Student: The target is the FAD assembly factor SdhE from Oceanospirillaceae, or possibly one domain of it: MYSETDIKRLGWHCRRGMLELDVLLAPFLDQRFRSLPYEDQQRFEKLIECEDQDIFAWVMRNSEPEDPELQRIVNVILDDGQV

The starting binder is an antibody Fv: VH: QVQLQESGPGLVKPSETLSLTCTVSGGSISYYIYSWGWIRQPPGKGLEWIGSIFYNGTTLYNPSLKSRVTISVDTSKNQFSLKMNSMTAADTAVYYCARGKPLFKPGLVLQLAGPKQYWGQGTLVTVSS VL: QSALTQPPSVSGAPGQRVAISCTGSSANIGAGNNVHWYQQLPRTAPKLLIYGNKNRASGVPDRFSGSQSGTSASLVITGLQPEDEADYFCQSFDNSLSALVFGTGTKVTVL

Computed backbone of the complex, before any changes:
């Protein structure tokens, strides 16, 4: 279970200095993370441990992560499902 | 269910400024993943994207219209707006507001199209004396 | 000087197959930018049919399908129905223009 201290720590990791990632990861953490299933919260923590160039390529849809866990959280962040 | 409704004058005189507002209900304009856009369609013709605004206030405009277009957000009213200066007869069209999803490109975060897209019903703006 | 070109009209009898082409360039479809398709019934707002080249929007019958190859895309309607009579537009992003671009539009007539 993620505490507010844990979420604050994740917030520090979301500030990458790359505009495209900063405008996506930080507001995702602020607006969506707390309401996610625990498994997706763990997937997000795994994602932010990846290299900026890899995360950027995945959110751009220029490449796809090999790891299905990363594939899932990228799709969750981009919110591609139908309403 | 998210709904968008355009409001504003149906008639604008040449050289004057068009001001339209889009009121969003059933969802928050501040939600992080959506962009909010304006598109127009001259009677009997195709669609032209005017511009979009992202939740954080970032804007992208059609370069052919950029010099005379401003798009803004009022989060307290859950609305976004279009101002277009120096209207001419060529600007007569149905104006739509819409919600879209982003397309991430290097240095470019805004995109109108994608899933969970909603359009307003459109409002006809006639430019005539 | 549309970045995306469509035939002005196509027609078919009920039950037949029609295809609508969307011809782009290396600056848009050929750059790997997704193609979306809209249906517009008379005097109504456009409605999303296909997004991300091939994915049907919610409530869209499976007789509508999209595809992309090279610098072009195609919308196919099988089992054509009278209610399919409408205007159809493709849409993508153009890297050279830095703009969302719509196709020229195709009127589908059901004979």
């Amino acid at each position: 279970m993620y505490s507010e201290t844990d979420i604050k720590r994740l917030g520090w990791h979301c500030r990458r200095g790359m505009l495209e990632l900063d405008v996506l990861l930080a507001p995702f953490l602020d607006q969506r993370f707390r309401s996610l299933p625990y498994e997706d919260q763990q997937r997000f923590e795994k994602l932010i441990e990846c290299e900026d160039q890899d995360i950027f390529a995945w959110v751009m849809r220029n490449s796809e992560p090999e790891d299905p866990e990363l594939q899932r959280i990228v799709n969750v962040i981009l919110d591609d499902g139908q309403v | 269910q998210v709904q968008l409704q355009e409001s504003g004058p149906g008639l604008v005189k040449p050289s004057e400024t068009l001001s339209l507002t889009c009121t969003v209900s059933g969802g928050s304009i501040s939600y992080y993943i959506y962009s909010w856009g304006w598109i127009r369609q001259p009677p009997g013709k195709g669609l032209e994207w005017i511009g979009s605004i992202f939740y954080n206030g970032t804007t992208l405009y059609n370069p052919s219209l950029k010099s005379r277009v401003t798009i803004s957000v009022d989060t307290s009213k859950n609305q976004f707006s279009l101002k277009m200066n120096s209207m001419t007869a060529a600007d007569t069209a149905v104006y739509y507001c819409a919600r879209g999803k982003p397309l991430f490109k290097p240095g470019l975060v805004l995109q109108l199209a994608g899933p969970k897209q909603y359009w307003g019903q459109g409002t006809l703006v006639t430019v005539s004396s | 000087q549309s970045a995306l070109t469509q035939p002005p009209s196509v027609s078919g009898a009920p039950g037949q197959r029609v295809a609508i082409s969307c011809t782009g360039s290396s600056a848009n479809i050929g750059a790997g930018n997704n193609v979306h398709w809209y249906q517009q019934l008379p005097r109504t707002a456009p409605k999303l049919l296909i997004y991300g080249n091939k994915n049907r929007a919610s409530g869209v019958p499976d007789r509508f399908s999209g595809s992309q190859s090279g610098t072009s895309a195609s919308l196919v309607i099988t089992g054509l129905q009278p209610e399919d009579e409408a205007d159809y537009f493709c849409q993508s992003f153009d890297n050279s223009l830095s703009a969302l671009v719509f196709g020229t539009g195709t009127k589908v007539t059901v004979l």

How does it sit on the target?

Tutor: Every structure and outcome we discuss is computed, and none is measured. Binder residues carry H: or L: for the heavy or light chain, target residues have no prefix, and numbering is sequential along each chain.

In CDR-H1, H:Tyr32 lies against the helical residues Leu24, Pro27, Phe28, Gln31 and Arg32, while H:Tyr31 hydrogen-bonds to Arg32 and H:Ile33 meets Leu78. H:Tyr55 of CDR-H2 rests on Pro27. CDR-H3 reaches both Phe56 and Met60 and the acidic loop residues Asp79 and Asp80.

Student: Sort the design with H:Lys101→Ser, H:Pro106→Lys and H:Lys116→Met: stronger binder, weaker binder, or no change?

Tutor: Weaker binder, as predicted, so the starting design stays. H:Lys101 and H:Lys116 originally form salt bridges with Asp80 and Asp79 respectively, and H:Pro106 rests on Phe56. The variant has no reliable pose. Removing positive charges beside an acidic loop is a plausible cost, but no substitution is isolated.

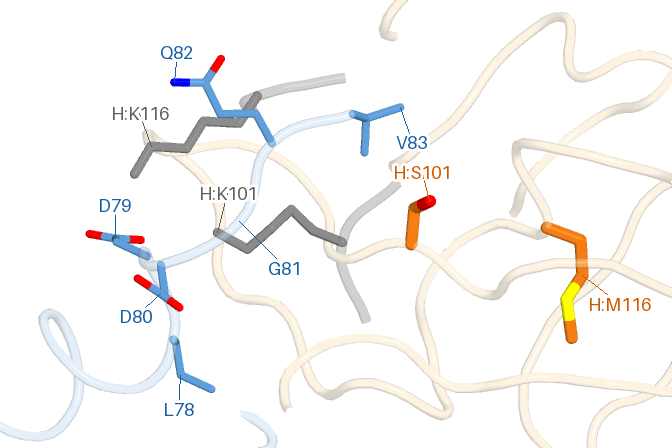
H:Lys101→Ser and H:Lys116→Met beside target Leu78 through Val83, with old side chains gray, new ones orange and target residues blue. Each close-up shows one of several predicted models, with close polar atoms joined by dashes; a bond that most other predictions lack is treated as absent in the text.

Student: Does H:Ile33→Phe make a better or a worse binder?

Tutor: A worse binder, by prediction, and it is dropped. Isoleucine sits against Leu78, whereas the variant cannot be placed with confidence. Both side chains are hydrophobic, so the ring may simply be the wrong size or shape.

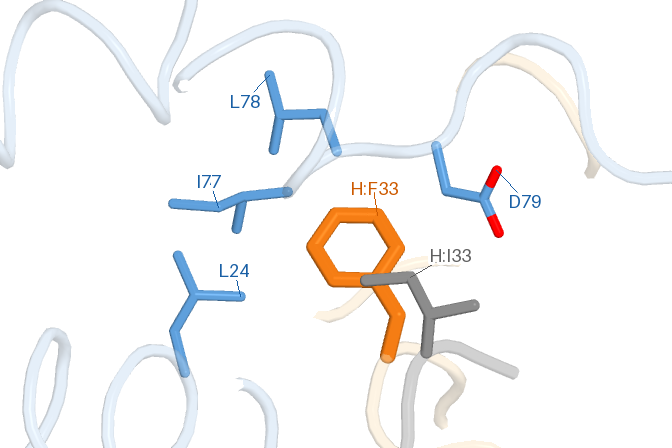
H:Ile33→Phe with target Leu24, Ile77, Leu78 and Asp79.

Student: Rate H:Lys101→His, H:Lys105→Phe and L:Asn34→Lys together: helps, hurts, or neutral?

Tutor: Helps, in the prediction, making this the best design so far. H:His101 gives up the Asp80 salt bridge but keeps a hydrogen bond to the Leu78 backbone and also leans on that residue. H:Phe105 lies against Glu20, where lysine lies against Met60. In CDR-L1, L:Lys34 hydrogen-bonds to Asn62, while the shorter asparagine has no steady partner.

The pose shifts, bringing H:Tyr55 onto Gln31 and taking H:Phe104 off Met60 and H:Pro115 off Asp80. New packing and longer reach may both contribute, but the credit belongs to the set.

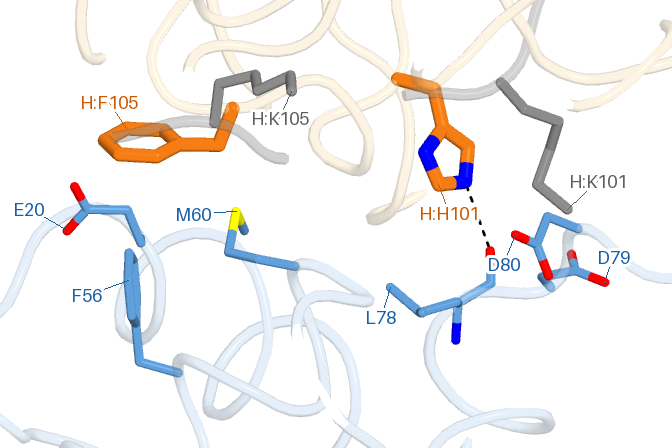
H:Lys101→His and H:Lys105→Phe with target Glu20, Met60, Leu78 and Asp80.

Student: Is the design with H:Tyr31→Asn, H:Leu103→Ile and H:Phe104→Leu an improvement on that?

Tutor: No, it is predicted to be a large step backward. Beforehand, H:Tyr31 hydrogen-bonds to Arg32 and Asp79 and lies against Arg32, H:Leu103 meets Leu78, and H:Phe104 has no steady contact. No dependable pose emerges afterward. I suspect the lost tyrosine, though this design cannot single it out.

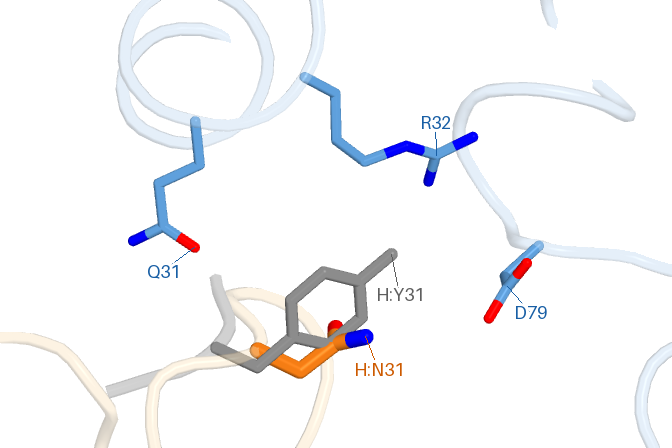
H:Tyr31→Asn with target Gln31, Arg32 and Asp79.

Student: Is the H:Tyr32→Phe variant expected to bind more tightly or more loosely than the best design so far?

Tutor: Far more loosely, says the prediction. Besides lying against Pro27, Phe28, Gln31 and Arg32, the tyrosine side chain hydrogen-bonds to Arg32 and the Ile77 backbone. Phenylalanine lacks only the hydroxyl, yet yields no trustworthy pose, which suggests those bonds anchor the loop.

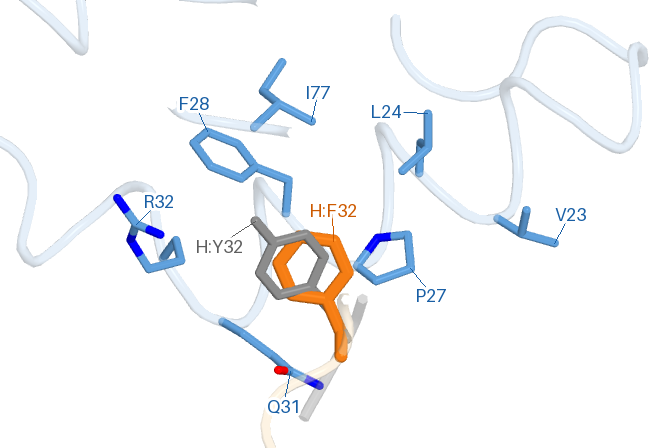
H:Tyr32→Phe with target Pro27, Phe28, Gln31, Arg32 and Ile77.

Student: Tag H:Asn56→Ser: better, worse, or tie?

Tutor: A predicted tie, so asparagine stays. The pose shifts, but either residue only grazes Val23. This CDR-H2 position seems too peripheral for an exchange of small polar side chains to matter.

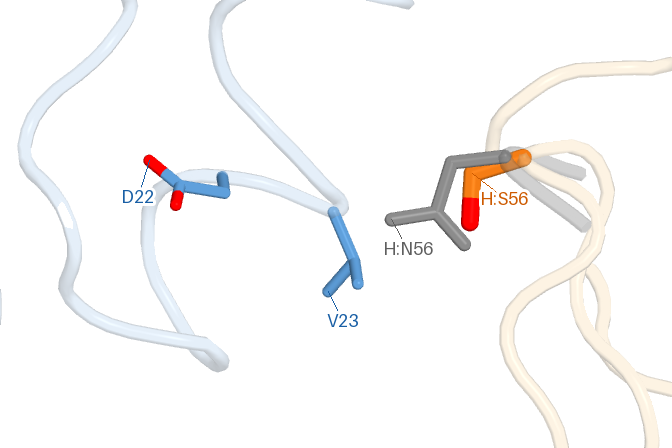
H:Asn56→Ser with target Asp22 and Val23.

Student: Where does H:Tyr31→Trp belong: stronger binder, weaker binder, or no change?

Tutor: Weaker binder, as modelled. Tryptophan rests against Gln31 and Arg32 but lacks tyrosine's hydrogen bonds to Arg32 and Asp79. The binder also shifts, and H:Tyr55 loses Gln31. A larger ring apparently cannot make up for the hydroxyl.

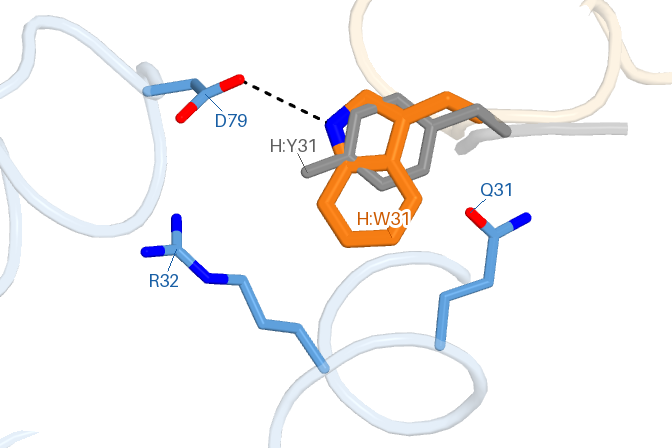
H:Tyr31→Trp with target Gln31, Arg32 and Asp79.

Student: Does H:Tyr31→Leu give a better or a worse binder?

Tutor: A worse binder is predicted. Its pose is too uncertain to read, but leucine's side chain cannot hydrogen-bond to Arg32 or Asp79 and offers arginine no flat ring. Hydrophobicity alone seems insufficient here.

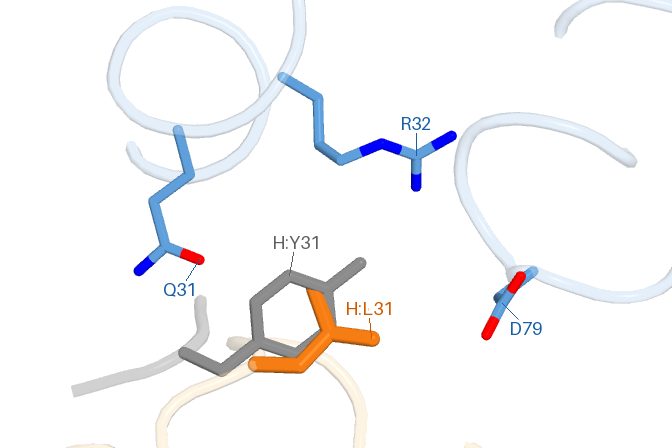
H:Tyr31→Leu with target Gln31, Arg32 and Asp79.

Student: Rate the combination H:Tyr32→Arg, H:Ile33→Leu and H:Asn56→Lys: helps, hurts, or neutral?

Tutor: Hurts badly, according to the prediction. It alters tyrosine's network on the helix, isoleucine's contact with Leu78 and asparagine's light touch on Val23, and no reliable pose results. Arginine plausibly suits neither the nonpolar Pro27 and Phe28 nor the positive Arg32, although the other substitutions may share the blame.

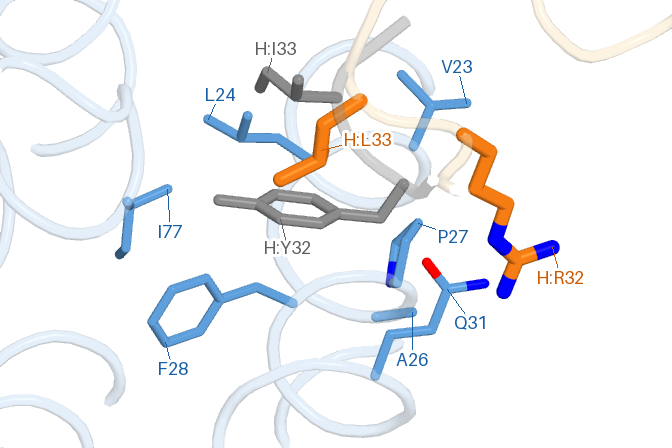
H:Tyr32→Arg and H:Ile33→Leu with target Leu24, Pro27, Phe28, Gln31 and Ile77.

Student: Is H:Pro102→Met an improvement over the best design so far?

Tutor: Yes, a predicted improvement, and it is carried forward. In CDR-H3, proline just brushes Val23, and methionine brushes Val23 and Leu24. More changes elsewhere as the pose shifts. H:Lys116 forms a salt bridge with Asp79, H:Pro115 meets Asp80, and H:Tyr55 trades Gln31 for a hydrogen bond to the Val23 backbone, while H:Phe105 leaves Glu20. Releasing proline's backbone constraint may let the loop settle more favorably.

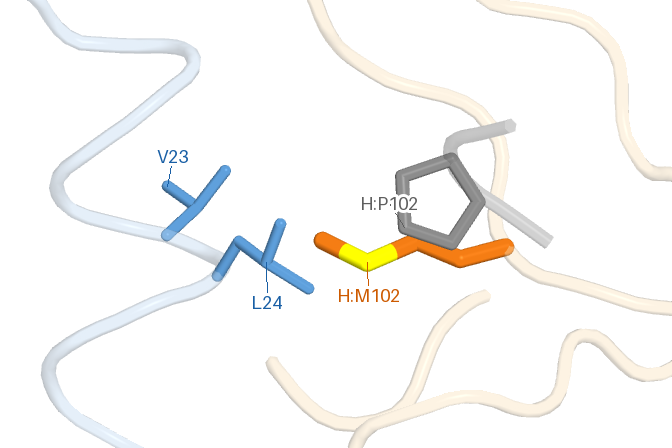
H:Pro102→Met with target Val23 and Leu24.

Student: With H:Leu112→Val, is the modelled binding tighter or looser?

Tutor: Tighter, as modelled, so this becomes the best design so far. Neither side chain steadily touches the target, so direct contact does not explain it. However, H:Phe105 gains packing against Glu20, Val23 and Met60. The smaller, beta-branched valine may shape CDR-H3 to present that ring better.

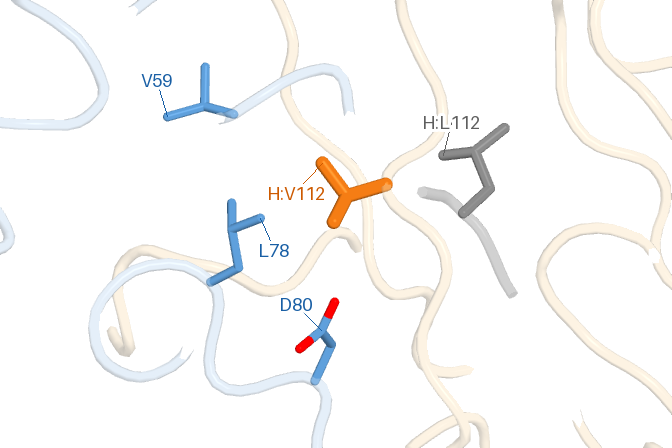
H:Leu112→Val, with the old binder laid onto the new pose, and target Val59, Leu78 and Asp80.

Student: Tag H:Gly114→Asp: better, worse, or tie?

Tutor: Far worse, by prediction. Glycine skims Asp80, whereas aspartate finds no steady partner. The pose moves, H:Leu103 loses Leu24, and H:Phe105 loses Glu20 and Val23. Repulsion from Asp80 could be responsible, as could the loss of glycine's flexibility.

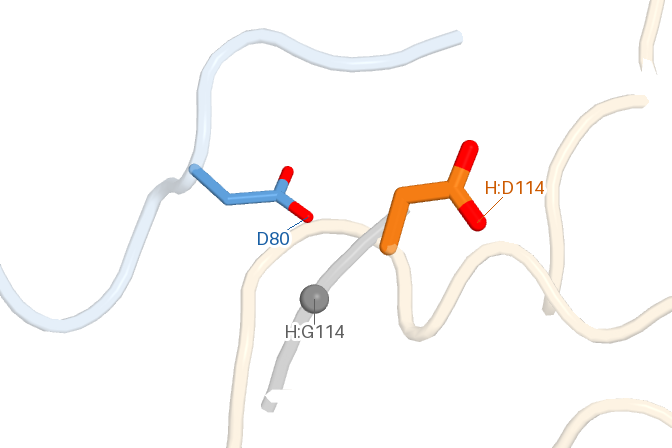
H:Gly114→Asp with target Asp80.

Student: Sort the design with H:Thr58→Pro, H:Phe104→Tyr and L:Tyr51→His: stronger, weaker, or no change?

Tutor: No appreciable change is predicted, and none of them is kept. Position H:58 has no steady contact either way. H:Tyr104 lies against Arg61, where phenylalanine only grazes Val23. In the framework, L:His51 meets Val83, where tyrosine skims Asp80 and Gln82.

In the shifted pose, H:His101 gains Val83 and a bond to the Asp79 backbone, and H:Leu103 moves from Leu24 to Asp80. Meanwhile H:Tyr55 loses Pro27 and H:Pro115 loses Gln82. Gains and losses appear to cancel.

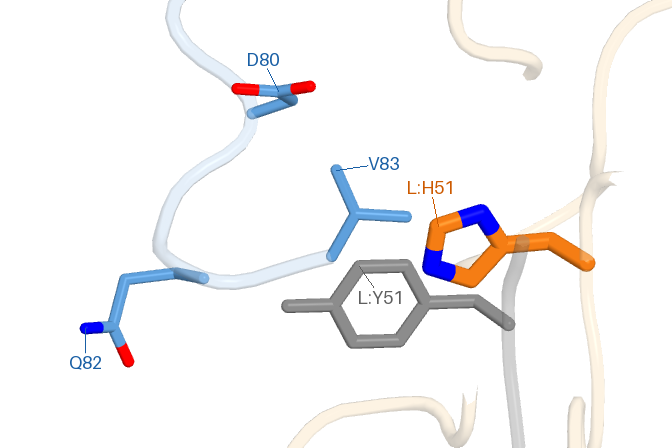
L:Tyr51→His with target Asp80, Gln82 and Val83.

Student: Do H:Leu103→Val, H:Leu110→Tyr and H:Lys116→Asn make a better or a worse binder?

Tutor: A much worse binder, as computed. Valine loses leucine's contact with Leu24, and asparagine loses the Asp79 salt bridge. As the pose shifts, H:Pro115 and L:Arg56 also release Gln82. H:Tyr110 newly reaches Phe56 and Met60, H:Gln117 engages Gln82 and Val83, and L:Tyr51 meets Val83. Those additions apparently cannot repay the losses, though the individual effects are unknown.

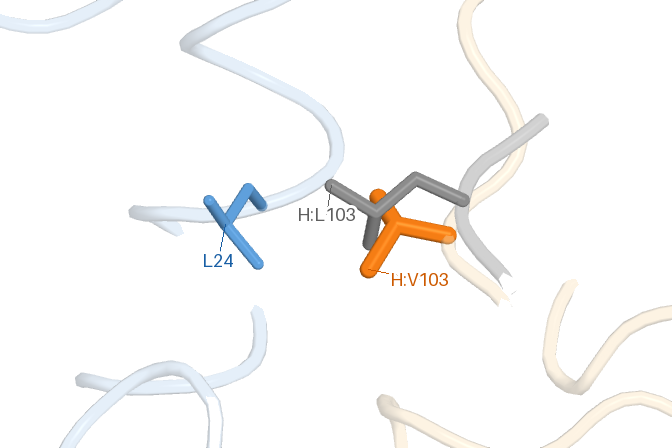
H:Leu103→Val with target Leu24.

Student: Rate L:Tyr51→Thr: helps, hurts, or neutral?

Tutor: Hurts, in the prediction. Threonine loses tyrosine's faint contact with Asp80 and Gln82, and the binder shifts. H:Leu108 gains Leu19, but H:Leu103 leaves Leu24, H:Phe105 leaves Glu20 and H:Pro115 leaves Gln82. A ring here may support CDR-H3, which would fit histidine being tolerated in the earlier combination.

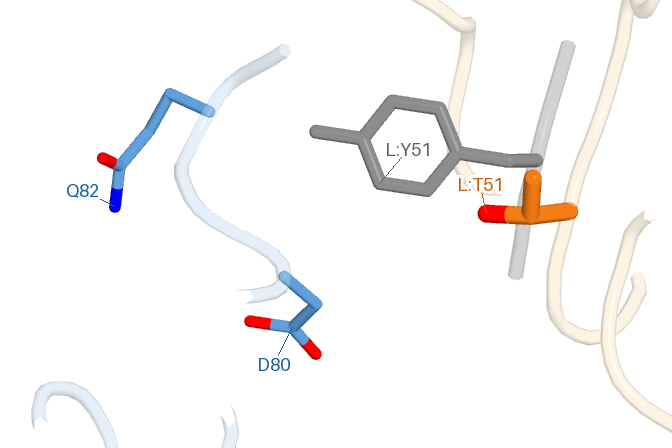
L:Tyr51→Thr with target Asp80 and Gln82.

Student: Is H:Tyr31→Ala an improvement over the best design so far?

Tutor: No, the prediction is a large step backward. Tyrosine's packing and hydrogen bond with Arg32 give way to a slight touch on Gln31, and H:Pro115 loses Gln82. Taken with tryptophan and leucine, this suggests the site favors a ring and a hydroxyl together.

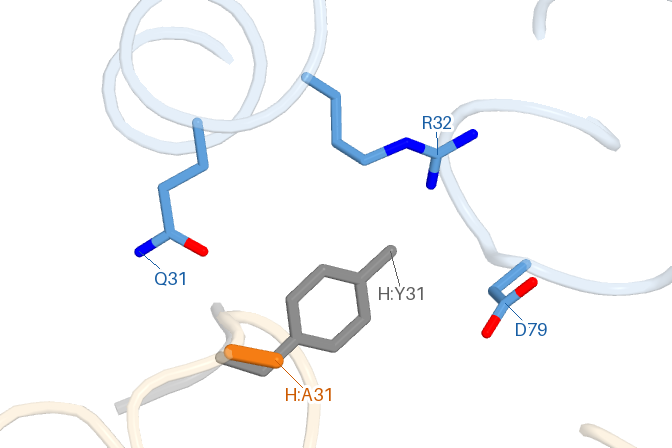
H:Tyr31→Ala with target Gln31, Arg32 and Asp79.

Student: Which design is best overall?

Tutor: The one carrying H:Lys101→His, H:Pro102→Met, H:Lys105→Phe, H:Leu112→Val and L:Asn34→Lys. It is predicted to bind far better than the start, with moderate confidence in its interface: VH: QVQLQESGPGLVKPSETLSLTCTVSGGSISYYIYSWGWIRQPPGKGLEWIGSIFYNGTTLYNPSLKSRVTISVDTSKNQFSLKMNSMTAADTAVYYCARGHMLFFPGLVLQVAGPKQYWGQGTLVTVSS VL: QSALTQPPSVSGAPGQRVAISCTGSSANIGAGNKVHWYQQLPRTAPKLLIYGNKNRASGVPDRFSGSQSGTSASLVITGLQPEDEADYFCQSFDNSLSALVFGTGTKVTVL

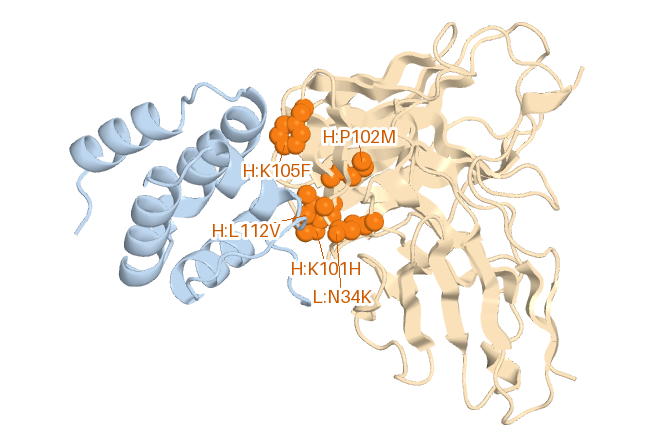
The whole final complex, with the target pale blue, the binder pale orange and side chains that differ from the start as orange spheres.

Student: What does this target want from a binder?

Tutor: The predictions most clearly favor tyrosines at H:31 and H:32, combining packing and hydrogen bonds around Arg32, with isoleucine at H:33 against Leu78. In CDR-H3 they favor methionine over proline at H:102 and valine over leucine at H:112, probably for loop shape.

With less certainty, because the substitutions come in groups, they favor hydrophobic H:Leu103 on Leu24 and aromatic H:Phe105 across Glu20, Val23, Phe56 and Met60. The same goes for a positive H:Lys116 at Asp79, and for H:His101 and L:Lys34 hydrogen-bonding to the backbones of Leu78 and Arg61 in the final pose.

They disfavor replacing either of those CDR-H1 tyrosines, putting phenylalanine at H:33, placing aspartate at H:114 near Asp80, or shrinking L:Tyr51 to threonine.